# Nanobody substitutions against ribosomal protein uL11

Target, large ribosomal subunit protein uL11 (Terrabacteria group): MAKNKVTRVVKLQVRAGEASPATVGKDLGPLGINLMDFCRRYNAETEGRRGFVVPAEITVYEDRSFDLVTKMPTTASLLRHAAGLQAGSPRPGHQDAGSITREALREVARTKMPDLNTTDLAQAEKIIAGTARSMGLVIKD

Starting nanobody, numbered sequentially along the chain: QLQLVESGGGLVQAGGSMRLSCAASRNPGLPEFGWHRQAPGKQRELVAKIIFVNPSYADSVKGRFTISRDNTKNTVYLQMNSLKVEDTAVYYCAAKDLYSGRTYWGQGTQVTVSS

All structures and outcomes here were computed, and none was measured experimentally.

## CDR3 and CDR2 contacts

The first mutant, G101N, replaced a CDR3 glycine that grazed target Gly48 and Arg49. Predicted affinity was lower, and the starting sequence remained the working design. The mutant could not be placed reliably on the target, so the cause was unclear.

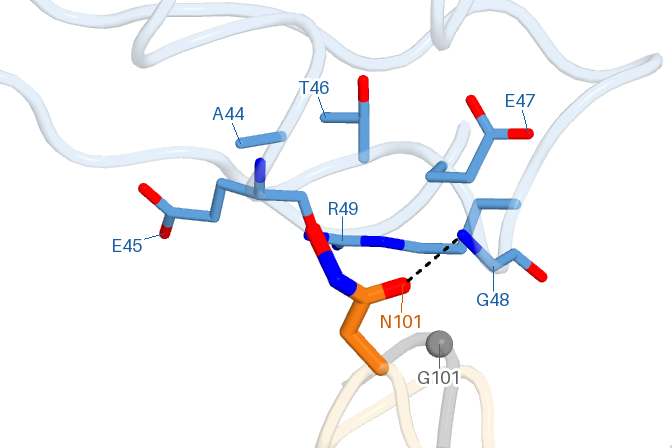
G101N beside target Ala44 to Arg49, with the old residue gray, the new one orange and the target blue. These views use one predicted model apiece and draw its polar contacts as dashes; the text goes by what most predictions agree on, which may be fewer bonds.

V53K put lysine in place of a CDR2 valine that rested against target Glu103 and Ala104. The result was a large predicted loss. No dependable binding geometry emerged, but a long, charged side chain may fit this helix surface less well than compact valine, despite the nearby glutamates.

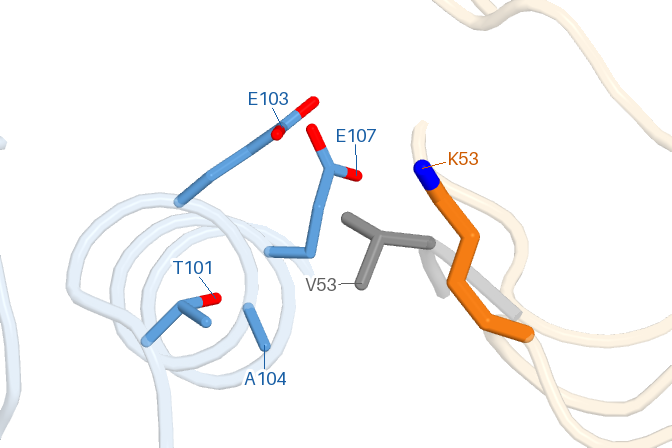
V53K with target Thr101, Glu103, Ala104 and Glu107.

Y99R changed a CDR3 tyrosine that lay against target Met72 and hydrogen-bonded through its backbone to target Arg49. It was computed to be favorable and entered the working design. Arginine kept both contacts and added a salt bridge to target Asp115, the likely source of the gain.

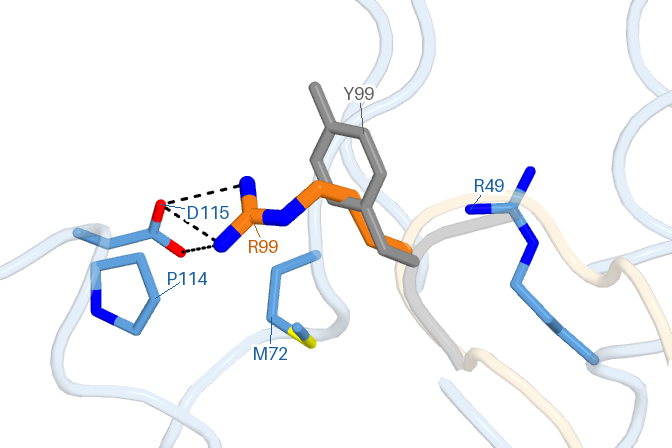
Y99R with target Arg49, Met72, Pro114 and Asp115.

I51L altered a CDR2 isoleucine that made no consistent contact with the target. Predicted affinity was higher, and the substitution was kept. Leu51 met target Phe52 and His81, probably because branching farther from the backbone brought its methyl groups within reach of both rings.

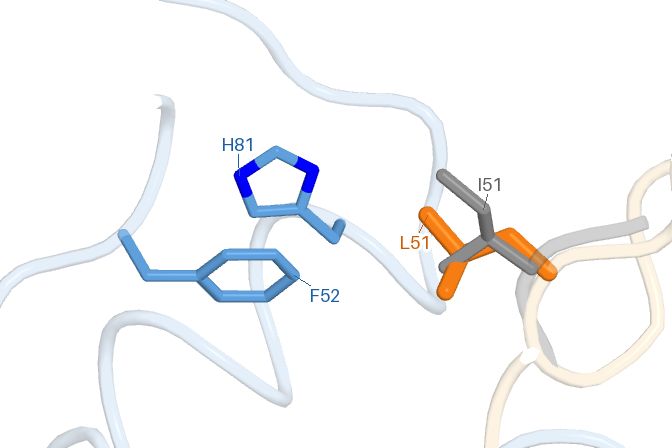
I51L with target Phe52 and His81.

The binder's own Phe52 nestled among the target's helical residues Leu78, His81, Ala82, Glu107 and Val108. Replacing it in F52M was predicted to be strongly deleterious. Methionine touched the same residues, which suggested that the ring's shape and rigidity mattered beyond simply reaching them.

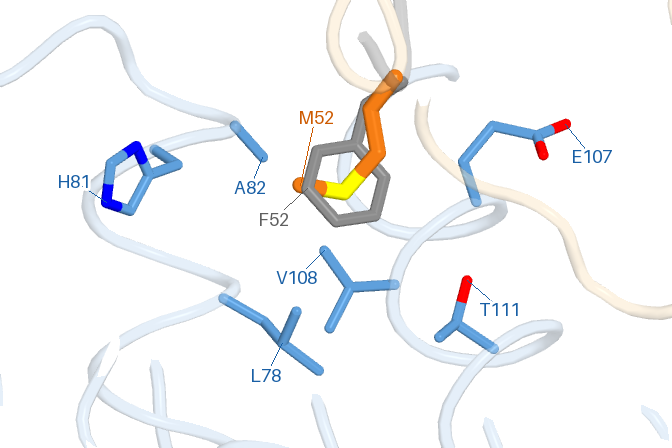
F52M among target Leu78, His81, Ala82, Glu107, Val108 and Thr111.

L51V shortened the leucine that spanned target Phe52 and His81. This was expected to hurt, so leucine stayed. Valine reached only His81, supporting the idea that β-branched residues could not bridge the two rings.

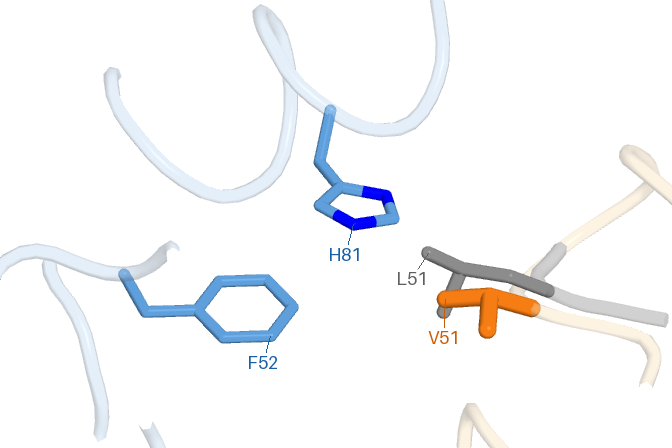
L51V with target Phe52 and His81.

## CDR3 positions 97 to 101

L98N placed a polar amide where leucine had leaned on target Phe52 and Pro73. It was computed to be unfavorable. The nanobody adopted another pose, with Asn98 only brushing target Ala82 and Thr101, so leucine may have served as a hydrophobic anchor.

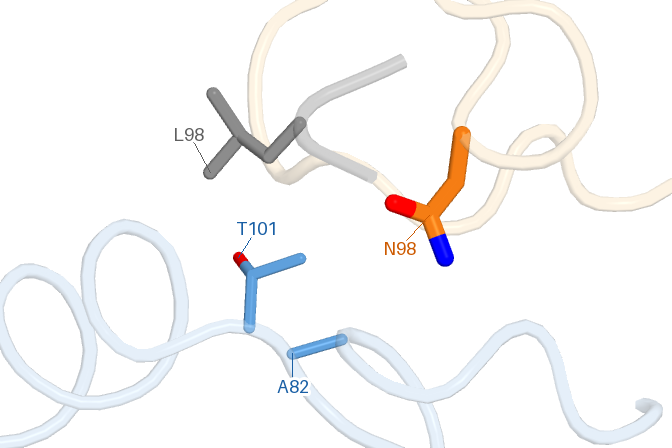
L98N near target Ala82 and Thr101, with the old binder laid onto the new pose.

D97P/G101N changed an aspartate with no regular target partner and the glycine that skimmed target Gly48 and Arg49. The pair was predicted to be neutral and was not kept. Asn101 hydrogen-bonded to the backbone of target Ala44, Glu45 and Gly48, while binder Arg99 gained a bond to the target's Thr111 backbone and contact with its Pro114. Binder Lys96 lost its bond to the target's Gly48 backbone, perhaps offsetting these additions.

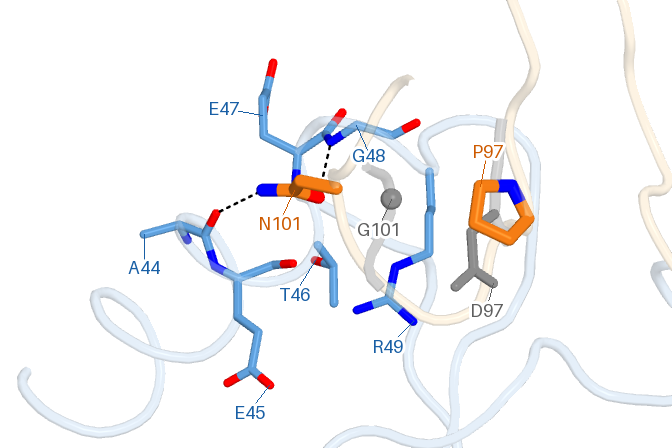
D97P/G101N with target Ala44 to Arg49.

D97P/S100T combined the same proline with a change to a serine that lightly touched target Glu45 and Arg49. Predicted affinity was essentially unchanged, and the working design stood. Neither position altered its contacts. Elsewhere, gains and losses seemed to balance: binder Leu30 met target Arg110, binder Phe52 replaced Pro31 in contacting target Thr111, and binder Asn54 lost its bond to the target's His81 backbone.

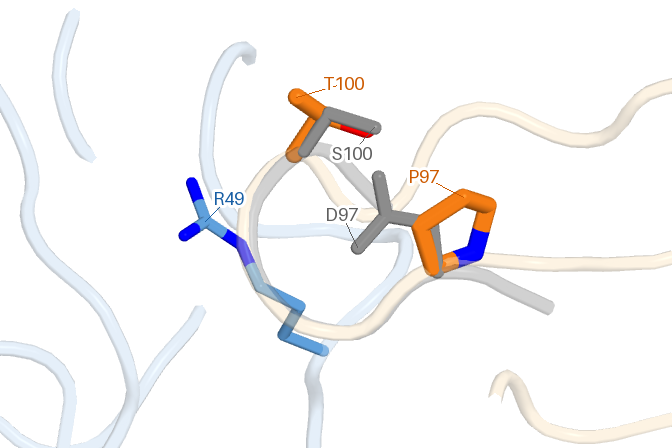
D97P/S100T with target Arg49.

## CDR2 and the target helices

F52L exchanged the binder ring lodged among target Leu78, His81, Ala82, Glu107 and Val108 for leucine. A predicted loss followed. All those contacts persisted, but the smaller aliphatic group presumably filled the site less completely.

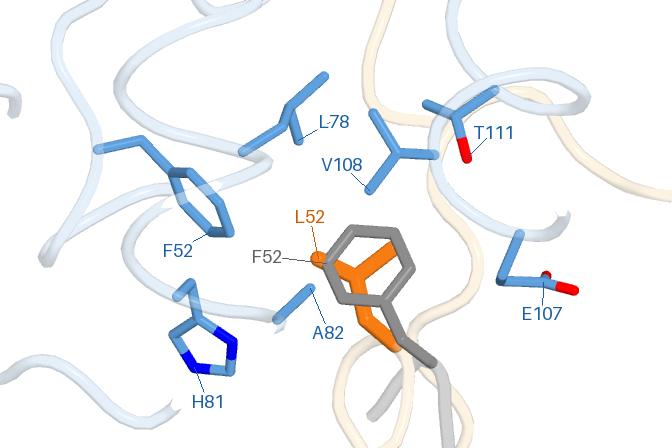
F52L among target Phe52, Leu78, His81, Ala82, Glu107, Val108 and Thr111.

N54I removed an amide that hydrogen-bonded to the backbone of target His81 and Ala82. Predicted affinity fell. Isoleucine made only glancing contact with Ala82, and its side chain's inability to form hydrogen bonds probably explained the cost.

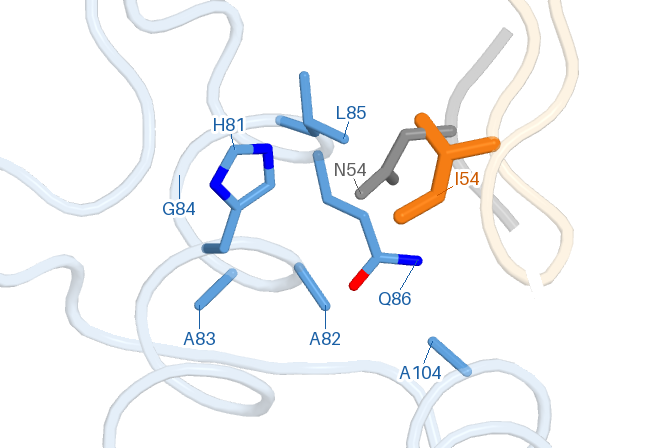
N54I with target His81 to Gln86 and Ala104.

F52I placed a β-branched residue in the ring's site against target Leu78, His81, Ala82, Glu107 and Val108. It was predicted to be deleterious, and phenylalanine was retained. Isoleucine missed His81, and binder Asn54 lost its bond to the target's Ala82 backbone, suggesting that a poor fit here also unsettled a neighbor.

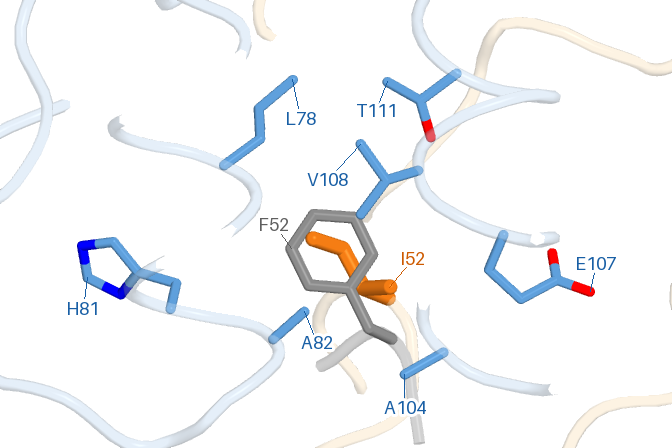
F52I among target Leu78, His81, Ala82, Ala104, Glu107, Val108 and Thr111.

## CDR1 and the other loops

P28I/G29P changed a CDR1 proline that had no lasting target contact at this stage and a glycine whose backbone bonded to target Thr111. The computed effect was neutral, and neither substitution was adopted. Ile28 stayed unengaged, Pro29 traded the hydrogen bond for contact with target Pro114, and binder framework Asn71 settled against target Glu107, apparently an even exchange.

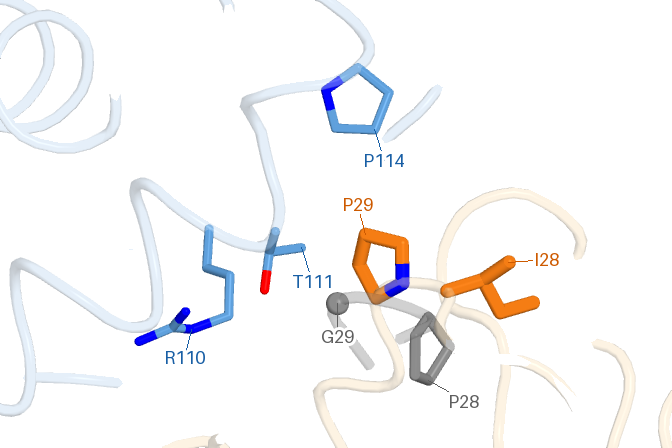
P28I/G29P with target Arg110, Thr111 and Pro114.

L30I/G101N altered a CDR1 leucine that grazed target Thr111 and the glycine beside target Gly48 and Arg49. The pair was predicted to be beneficial and joined the working design. Ile30 still only grazed Thr111, whereas Asn101 bonded to the backbone of target Ala44, Glu45, Glu47 and Gly48. Binder Phe52 gained contact with target Thr111, binder Leu98 with target Arg49, and binder Arg99 bonded to the Thr111 backbone, although binder Lys96 again lost its Gly48 bond. An amide plausibly suited the exposed backbone at this helix end. However, G101N had been unfavorable alone in the starting sequence and neutral with D97P, and L30I was never tried alone, so the credit belonged to the pair in this background.

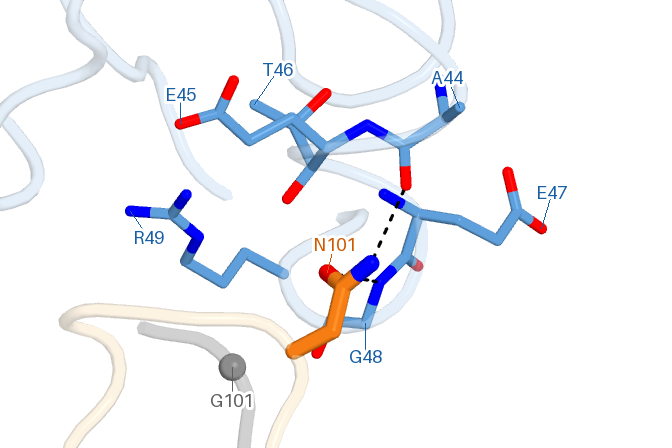
G101N with target Ala44 to Arg49.

P28Y/L98G replaced a proline now brushing target Arg110 and the leucine that lay against target Arg49, Phe52 and Pro73, with a backbone hydrogen bond to Arg49. The mutant was expected to hurt binding and was dropped. The nanobody shifted pose, with Tyr28 against target Gly84 and the Gly98 backbone bonded to target Thr101. The two effects could not be separated, but the shift echoed L98N and fitted an anchoring role for leucine.

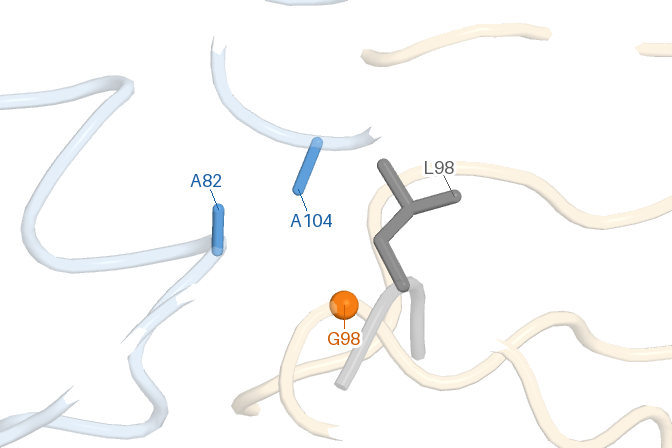
L98G near target Ala82 and Ala104, with the old binder laid onto the new pose.

V53R/R99I changed the valine against target Glu103 and Ala104 and the arginine that engaged target Arg49, Met72, Thr111 and Asp115. Predicted affinity was far lower. Arg53 kept valine's contacts and formed salt bridges with target Glu103 and Glu107, and binder Asn101 met target Arg49. However, Ile99 touched only target Pro114, binder Leu51 and Leu98 both left target Phe52, and Leu98 lost its bond to target Arg49. The new salt bridges apparently could not repay these losses, though neither substitution could be blamed alone.

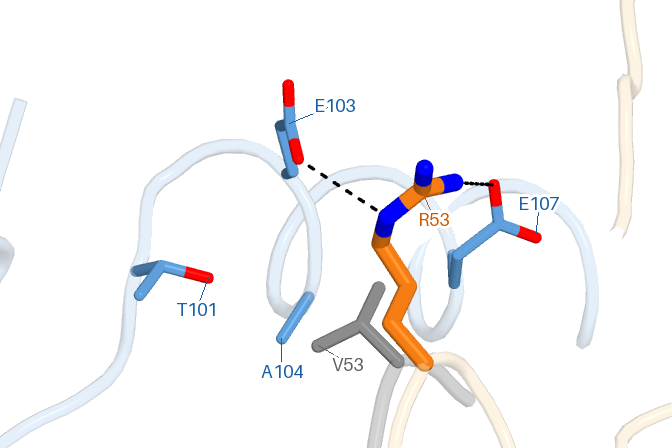
V53R with target Thr101, Glu103, Ala104 and Glu107.

## The whole interface

The best design carried L30I/I51L/Y99R/G101N, a large predicted gain over the start.

Its sequence: QLQLVESGGGLVQAGGSMRLSCAASRNPGIPEFGWHRQAPGKQRELVAKILFVNPSYADSVKGRFTISRDNTKNTVYLQMNSLKVEDTAVYYCAAKDLRSNRTYWGQGTQVTVSS

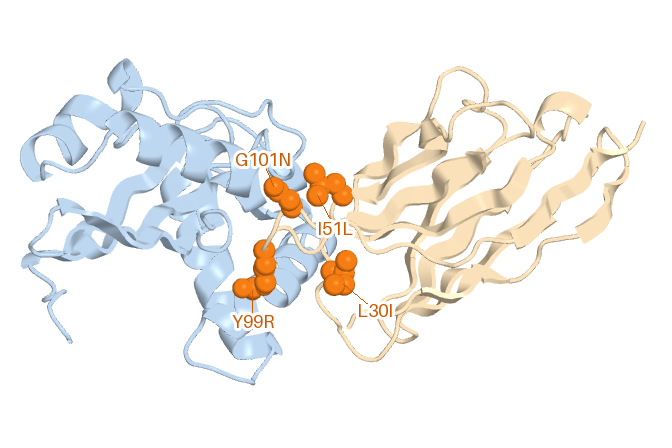
The final complex, with the target pale blue, the binder pale orange and the L30I/I51L/Y99R/G101N side chains as orange spheres.

In CDR2, the predictions favored phenylalanine at position 52 against the target's helices, leucine at 51 to reach target Phe52 and His81, compact valine at 53, and an amide at 54 to bond with the target backbone. In CDR3, they favored hydrophobic leucine at 98 against target Phe52 and Pro73, and arginine at 99 to pair with target Asp115. Binder Asn101, bonded to the helix end near target Gly48, was part of a gain only alongside Ile30. Binder Gly29 and Pro31 also contacted target Thr111, and framework Arg69 and Asn71 engaged target Glu107.

The predictions argued against aliphatic replacements at binder position 52, β-branching at 51, a nonpolar residue at 54, and a polar or absent side chain at 98. Both mutants with a positive charge at 53 fared very poorly, although one also lacked Arg99. Overall, they favored adding polar contacts where the hydrophobic fit of binder positions 51, 52 and 98 was preserved.